# Fitting a nanobody to a bacterial DeoR-type domain

This site poses a mixed chemical problem: its helices present methionine and aromatic side chains among charges of both signs. A binder has to cover the nonpolar surface while leaving polar groups with a partner or access to water. The target is a bacterial HTH deoR-type domain-containing protein, possibly just one domain of it.

Target sequence: MKPSTHRMLTRIKSVYMYISEKGTVTTQELVDEFGTTPRTIQRDLNVLLYNDLVRSPSKGKWTTTNKKVRISS

Starting nanobody: EVQLVESGGGLVQPGGSLRLSCAASGFTFSRYNMGWFRQAPGQEREFVALIYHYRGPTDYSDSAKGRFTISRDNAKNTVYLQMNSLKPEDTGVYFCAAIRGYEGVDRPESYDYWGQGTQVTVSS

In silico complex, binder last:
């Protein structure tokens, strides 16, 4: 696996874990927490969404699904 | 005033170990992702390891994976790099760096703050 892909996957895990801990979060809360742009957050959320790890219960809000995942190094 | 101060560098034999420390001040340490980079003479700074601010997921360069471990202690505002099975190729100046965002975490130009560096020399 390319180093850039491995780093991207590790980065996205932090976003996923944050949503999982908080329950339901807004896109803006993620932007503030991770010190980045809405575009970057939305890109990471789209990866998580495509993998059925998160869902949007209403516009701009995000929560984890019931899909079980192994979060490890 | 932001400061990152590395320590723990030195001369070691191949196969040896070193533990680097980086003491941080002047910013909200718990909100920053922390990285280690290294630079050999005549080379650009290269990514070694990263620990994220939230629950500490980690990432490593191919050369570091399996041998180096990054960790952080938010109570002490300190990040560490445990380096095992050291090789001559690991010789260089090791820099601690802090990034508020997470875009380009493997690129030196993305980082907000840098330490002065600590020399690691692996030679018999």
């Amino acid at each position: 696996m390319k180093p850039s892909t491995h780093r991207m996957l590790t980065r996205i895990k932090s976003v996923y874990m944050y949503i999982s801990e908080k329950g339901t979060v807004t896109t803006q809360e993620l932007v503030d927490e991770f010190g980045t742009t809405p575009r970057t957050i939305q890109r990471d959320l789209n990866v998580l969404l495509y993998n059925d790890l998160v869902r949007s219960p209403s516009k701009g809000k995000w929560t984890t699904t019931n899909k079980k995942v192994r979060i490890s190094s | 005033e932001v400061q990152l101060v590395e320590s723990g560098g030195g001369l070691v034999q191949p196969g040896g170990s070193l533990r680097l420390s980086c003491a941080a001040s002047g910013f909200t340490f718990s909100r920053y992702n922390m990285g280690w980079f290294r630079q050999a003479p005549g080379q650009e700074r290269e990514f070694v390891a990263l620990i994220y601010h939230y629950r500490g997921p980690t990432d490593y360069s191919d050369s570091a994976k399996g041998r180096f471990t990054i960790s952080r202690d938010n109570a002490k505002n300190t990040v560490y790099l445990q380096m095992n099975s050291l090789k001559p190729e690991d010789t260089g100046v090791y820099f601690c760096a802090a990034i508020r965002g997470y875009e380009g975490v493997d690129r030196p130009e993305s980082y907000d703050y840098w330490g002065q560096g600590t020399q690691v020399t692996v030679s018999s």

All structures and outcomes here are model predictions rather than experimental findings. Numbering is sequential along each chain and follows no antibody scheme. Substitutions are always in the nanobody, and each mutant is compared with its parent, the best design so far.

## Arginine in place of Tyr52, valine of Tyr54, alanine of Gly101, phenylalanine of Tyr102

Q: What follows from changing CDR2 and CDR3 together?

A: Predicted affinity falls sharply, and the parent stays. The mutant has no reliable pose. In the parent, Tyr52 rests on target Thr10 and Arg11, while Tyr54 and Tyr102 hydrogen-bond to target Glu21 and Asp44, respectively. Valine and phenylalanine cannot make those bonds, but no single substitution can be blamed.

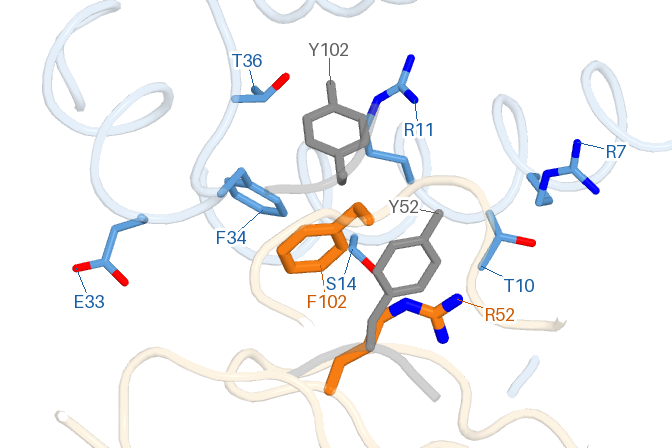
Phenylalanine in place of Tyr102 and arginine in place of Tyr52 near target Thr10, Arg11 and Phe34, with old side chains gray, new ones orange and target residues blue. These views use one predicted model apiece and draw its polar contacts as dashes; the discussion ignores those that don't recur across predictions.

## Leucine in place of Arg107, glycine of Ser110

Q: Does removing a charge and a hydroxyl from CDR3 matter?

A: Computed binding goes up, and this mutant becomes the parent. Neither position touches the target steadily, before or after. Binder Tyr54 gains a hydrogen bond to the backbone of target Met17, suggesting an indirect effect.

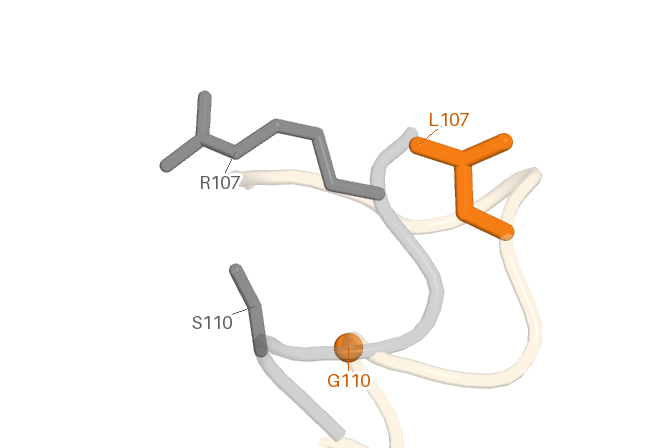
Leucine in place of Arg107 and glycine in place of Ser110, with no target residue near enough to draw.

## Leucine in place of Pro57, aspartate of Glu103

Q: How does a CDR2 leucine fare alongside a shorter CDR3 acid?

A: The mutant is a poorer predicted binder and is dropped. Pro57 touches target Thr10, whereas leucine reaches Lys13, Ser14 and Met17. Glu103 grazes target Arg11, whereas aspartate hydrogen-bonds to Thr36 and Thr40. Binder Arg100 leaves target Gly35, but the contacts do not clearly explain the decline.

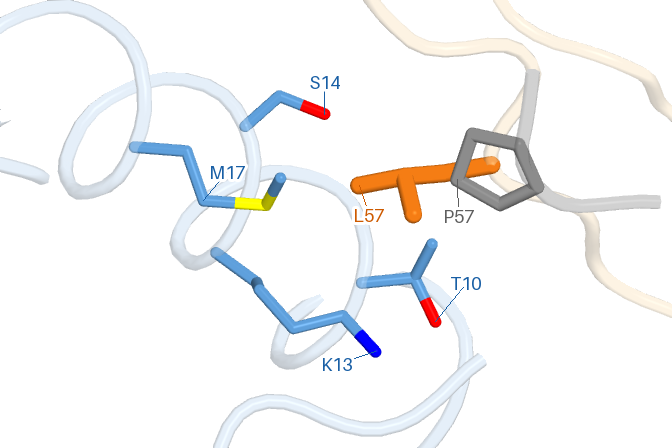
Leucine in place of Pro57, near target Thr10, Lys13, Ser14 and Met17.

## Asparagine in place of Tyr52

Q: What happens when this CDR2 ring becomes a small amide?

A: The substitution is predicted to weaken binding greatly and is not kept. Tyr52 lies against target Thr10, and the mutant cannot be placed with confidence. Asparagine may be too short and polar to supply the ring's packing surface.

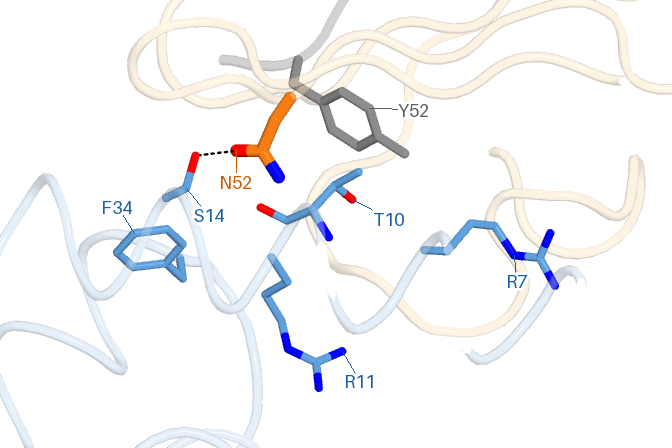
Asparagine in place of Tyr52, near target Arg7, Thr10 and Arg11.

## Leucine in place of Pro57, glutamate of Gly110

Q: What if the CDR2 leucine comes with an added CDR3 acid?

A: Computed binding goes down steeply, so the parent stands. Pro57 meets target Thr10, while Gly110 has no lasting contact. Without a dependable pose for the mutant, the cause remains open.

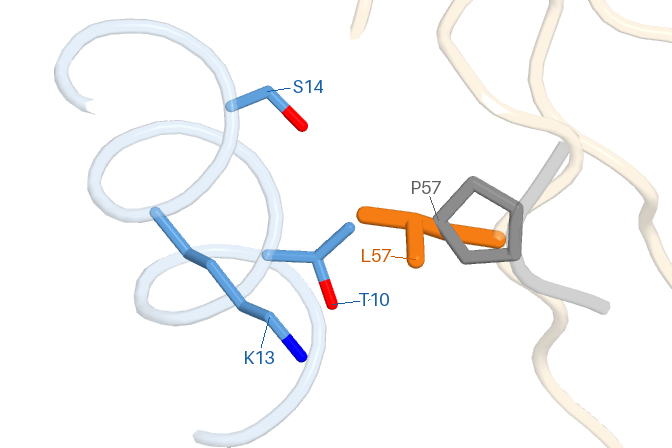
Leucine in place of Pro57, beside target Thr10, Lys13 and Ser14.

## Leucine in place of Arg55 and of Pro57, lysine of Ile99, aspartate of Glu103

Q: How does a more hydrophobic CDR2 combine with these CDR3 changes?

A: Predicted affinity rises, and all four substitutions carry forward. Leu55 contacts target Met17 as arginine does, and Leu57 adds target Lys13 to proline's contact with Thr10. Asp103 trades a glancing contact with target Arg11 for a hydrogen bond to Thr36, while position 99 remains without a steady partner.

Elsewhere, binder Asp59 gains a salt bridge to target Arg7, and binder His53 and Arg100 lose some contacts. Leucine plausibly suits the nonpolar methionine, but the credit belongs to the combination.

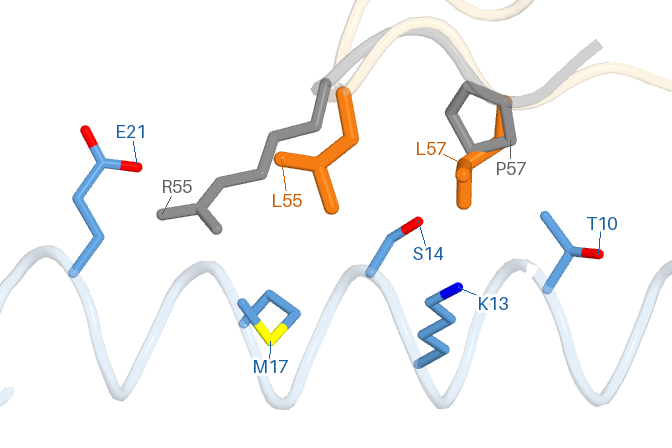
Leucines in place of Pro57 and Arg55, near target Thr10, Lys13, Met17 and Glu21.

## Valine in place of Tyr54, arginine of Asp106

Q: What comes of shrinking a CDR2 side chain and reversing a CDR3 charge?

A: This is a far poorer predicted binder, and it is discarded. Tyr54 packs and hydrogen-bonds along the target helix carrying Met17, and Asp106 pairs with target Arg7. No trustworthy pose emerges for the mutant. Lost ring contacts, repulsion between arginines, or both could be responsible.

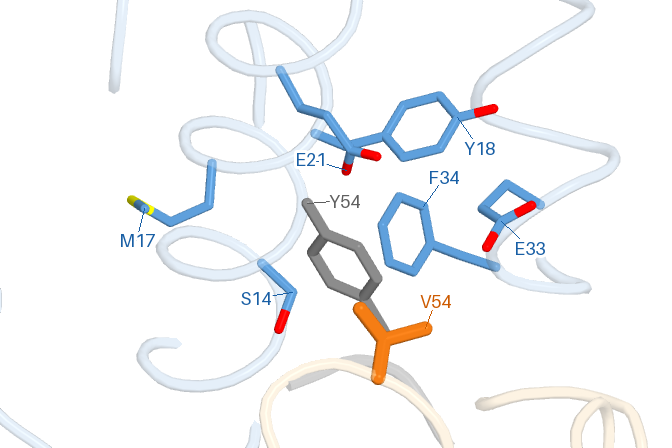
Valine in place of Tyr54, overlaid on the parent's pose near target Met17, Tyr18 and Glu21.

## Glutamate in place of Gly110

Q: What does this CDR3 acid do on its own?

A: It is predicted to strengthen binding and joins the parent. Neither residue contacts the target steadily, so contacts offer no explanation. The same substitution accompanies a steep decline in an earlier mutant, which suggests that the surrounding sequence matters.

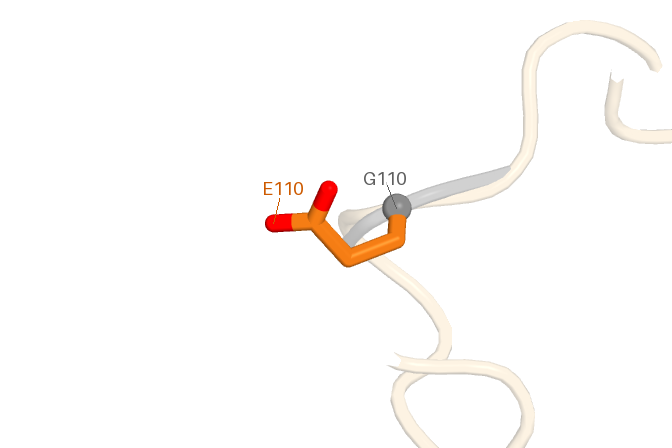
Glutamate in place of Gly110, with no target residue close enough to show.

## Glutamate in place of Asp103

Q: Does the length of this CDR3 acid matter?

A: Predicted affinity falls with the longer acid, and Asp103 stays. Aspartate hydrogen-bonds to target Thr36, whereas glutamate forms a salt bridge with target Arg11. Neighbouring binder Tyr102 loses its backbone hydrogen bond to target Phe34, so the new pairing may come at the expense of the loop's fit.

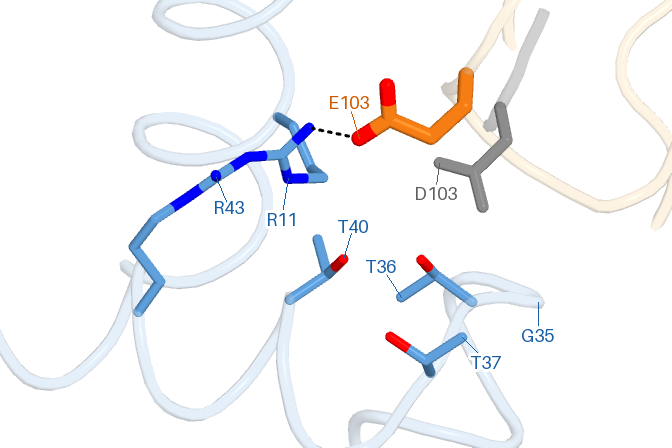
Glutamate in place of Asp103, near target Arg11, Thr36 and Thr40.

## Proline in place of Leu57

Q: What happens when the original CDR2 proline returns?

A: Computed binding is essentially unchanged, and the parent keeps leucine. Proline touches target Thr10 but not Lys13, and binder His53 loses its hydrogen bond to target Glu33. Neither lost contact appears decisive here.

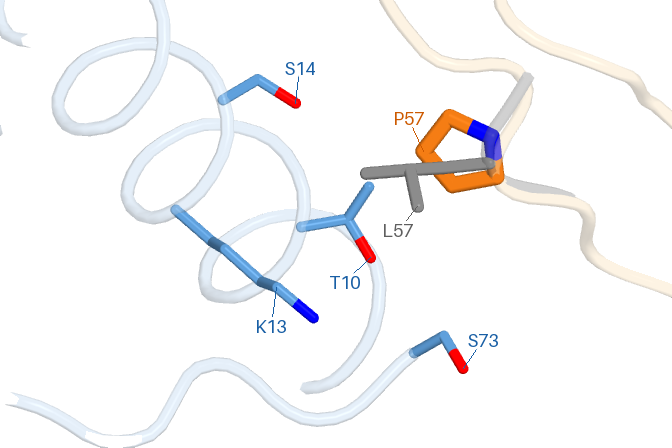
Proline in place of Leu57, near target Thr10 and Lys13.

## Leucine in place of Asp59

Q: How does a nonpolar side chain of similar shape compare with this CDR2 acid?

A: Predicted affinity falls a long way, so aspartate remains. Asp59 lies against target His6 and Arg7 and forms a salt bridge with the latter. The mutant's placement is uncertain, probably because leucine cannot supply that charge pairing.

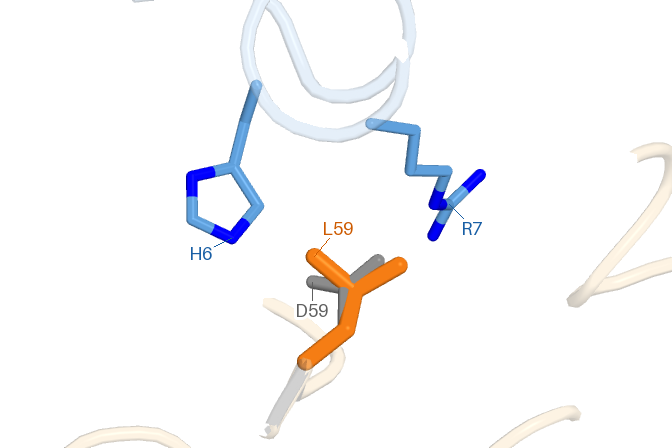
Leucine in place of Asp59, overlaid on the parent's pose beside target His6 and Arg7.

## Asparagine in place of Leu55, tyrosine of Leu57, lysine of Arg100, phenylalanine of Tyr102

Q: What about a more polar CDR2 with conservative CDR3 substitutions?

A: Computed binding goes down sharply, and none is kept. In the parent, the leucines cover target Met17, Thr10 and Lys13, Arg100 bonds to the backbone of target Asp32 and Glu33, and Tyr102 meets target Arg11 and Phe34. The mutant lacks a credible pose, and the effects cannot be separated.

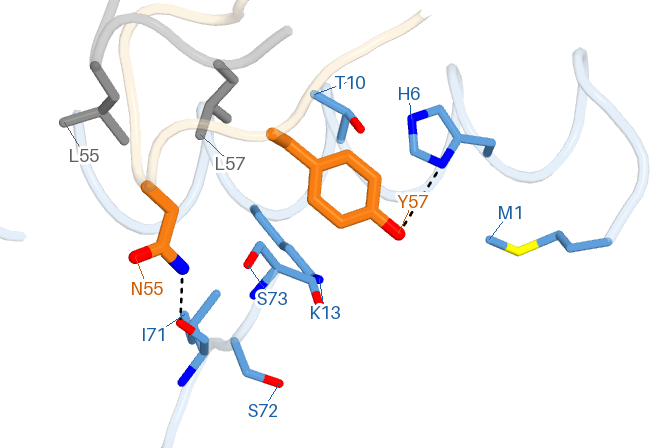
Tyrosine in place of Leu57 and asparagine in place of Leu55, near target Thr10, Lys13 and Ile71.

## Leucine in place of Tyr54

Q: How does an aliphatic side chain compare with this CDR2 ring?

A: The mutant is a much poorer predicted binder, and Tyr54 stays. Leucine still touches target Ser14 and Phe34. It loses tyrosine's packing against target Met17 and Tyr18, along with hydrogen bonds to their backbone and to Glu21. This position seems to need the reach and polar tip that tyrosine provides.

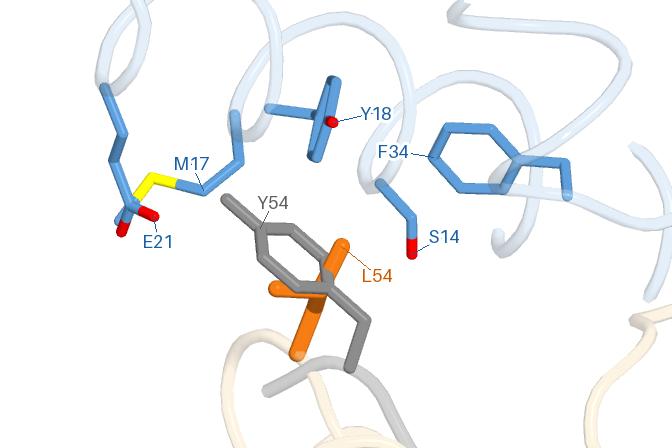
Leucine in place of Tyr54, among target Ser14, Met17, Tyr18, Glu21 and Phe34.

## Isoleucine in place of Leu55, lysine of Asp59

Q: What do altered branching and a reversed charge do in CDR2?

A: Together they are predicted to weaken binding severely, and both are dropped. Ile55 keeps target Met17 and adds Lys13, Ser14 and Ile71, but Lys59 finds no steady partner. The nanobody shifts, and its Tyr54 loses hydrogen bonds to the target backbone. Loss of the salt bridge from position 59 to target Arg7 is a likely contributor, as with leucine there.

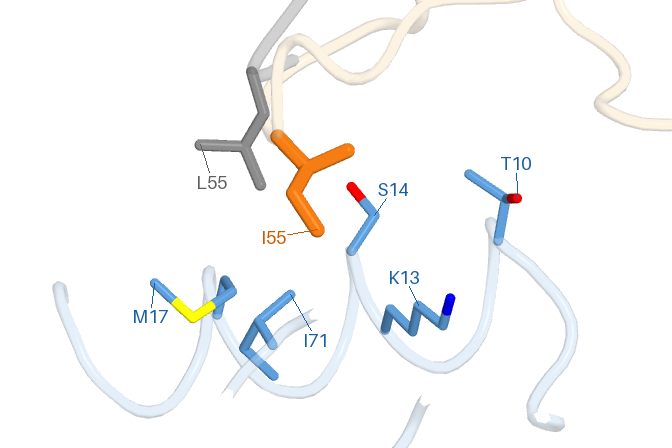
Isoleucine in place of Leu55, near target Lys13, Ser14, Met17 and Ile71.

## Phenylalanine in place of Tyr102

Q: What is the effect of removing this CDR3 hydroxyl?

A: Predicted affinity falls steeply, so tyrosine is retained. Both rings rest against target Arg11 and Phe34, and the backbone hydrogen bond to Phe34 survives. The hydroxyl appears important, although these contacts do not show why.

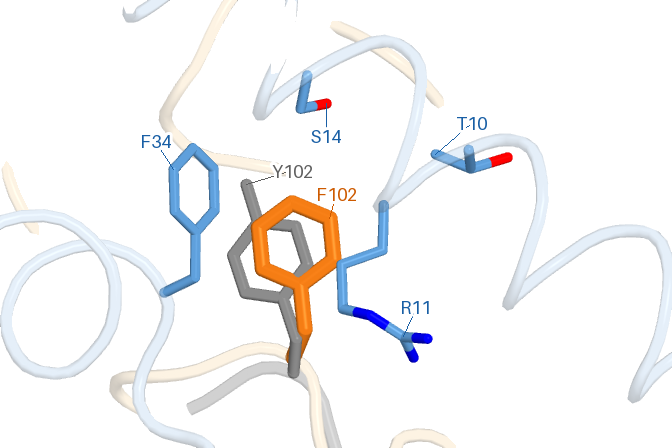
Phenylalanine in place of Tyr102, beside target Arg11 and Phe34.

## Tryptophan in place of Leu55 and of Val105, lysine of Arg100, valine of Tyr102

Q: What happens when bulk is redistributed across CDR2 and CDR3?

A: The result is a far poorer predicted binder, and the parent stays. Leu55 and Val105 touch target Met17 and Arg7, respectively, where tryptophans might crowd the interface. The contacts of Arg100 and Tyr102 around target Glu33 and Phe34 are also at risk. With no well-defined mutant pose, these remain possibilities.

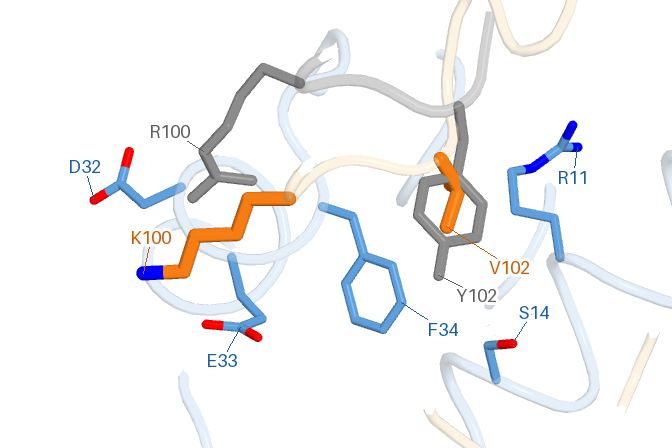
Valine in place of Tyr102 and lysine in place of Arg100, near target Arg11, Asp32, Glu33 and Phe34.

## Serine in place of Arg31, phenylalanine of Gly101

Q: How does a smaller CDR1 residue pair with a new CDR3 ring?

A: Computed binding goes down by a wide margin, and neither is kept. Serine gives up Arg31's salt bridge to target Glu33, and binder His53 loses its hydrogen bond to that acid. Phe101 lies against target Gly35, which glycine only brushes. Either the missing charge or a more restricted loop could be responsible.

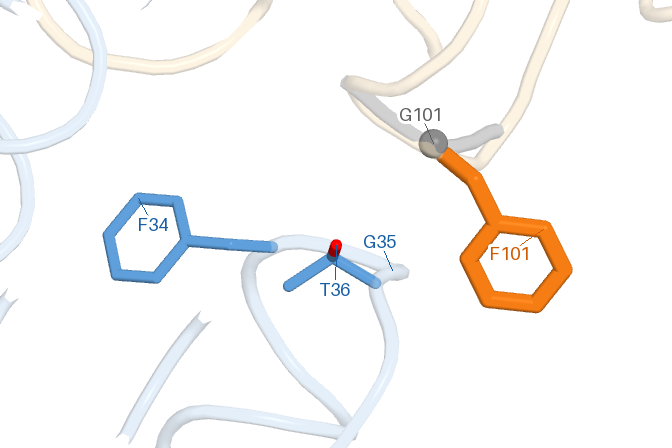
Phenylalanine in place of Gly101, near target Phe34, Gly35 and Thr36.

## Glycine in place of Leu55 and of Glu110, arginine of Lys99, glutamate of Leu107

Q: What follows from removing a CDR2 side chain while rearranging CDR3 charges?

A: This set is predicted to weaken binding greatly, leaving the parent unchanged. Gly55 retains little of leucine's contact with target Met17, and adjacent Tyr54 loses its hydrogen bonds to the target backbone. Glycine may loosen CDR2, though the CDR3 substitutions could contribute despite having no steady target contact before or after.

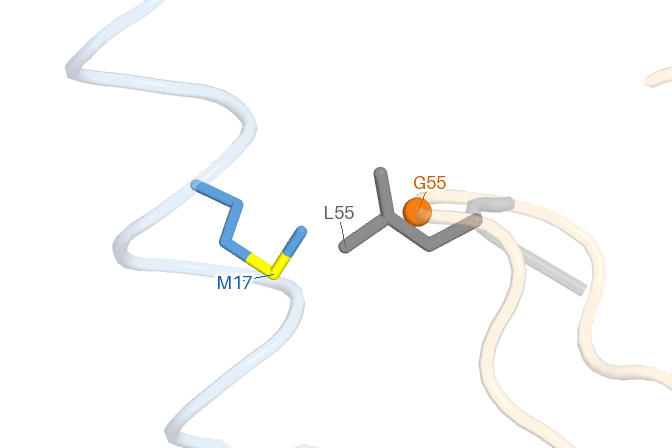
Glycine in place of Leu55, beside target Met17.

## The resulting nanobody

The best design carries Leu55, Leu57, Lys99, Asp103, Leu107 and Glu110. It is a far better predicted binder than the start, with a confidently modelled interface.

Final sequence: EVQLVESGGGLVQPGGSLRLSCAASGFTFSRYNMGWFRQAPGQEREFVALIYHYLGLTDYSDSAKGRFTISRDNAKNTVYLQMNSLKPEDTGVYFCAAKRGYDGVDLPEEYDYWGQGTQVTVSS

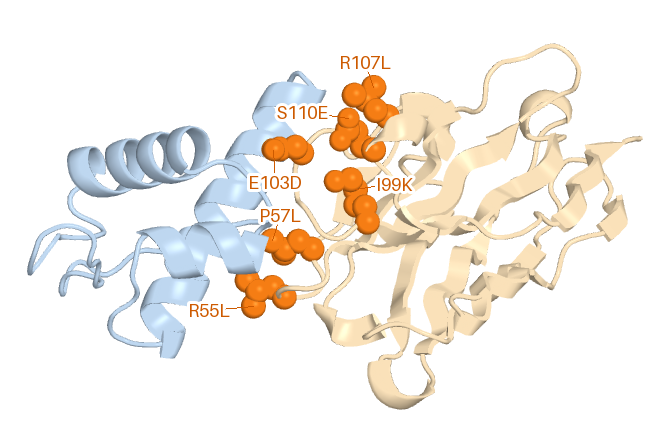
The whole final complex, with the target pale blue, the binder pale orange and side chains that differ from the start as orange spheres.

## What this target wants

The predictions favor tyrosines at the centre of the binder's interface: Tyr52 against target Thr10, Tyr54 along target Met17, Tyr18 and Glu21, and Tyr102 against target Arg11 and Phe34. An aliphatic side chain at binder position 55 appears to suit target Met17, while position 57 accepts leucine or proline.

Around them, the favored design matches the target's polar groups. Binder Asp59 and Asp106 pair with target Arg7, binder Arg31 pairs with target Glu33, and binder Arg100 bonds to the nearby backbone. Of these, only Asp59 is tested alone. At binder position 103, the shorter acid, bonded to target Thr36, is preferred in the final setting, and Glu110 helps without steady contact.

The predictions argue against shrinking the tyrosines, removing the Tyr102 hydroxyl, or giving up the acids facing target Arg7. They also caution against choosing a substitution for its new contacts alone, since several mutants gain contacts while their predicted affinity falls.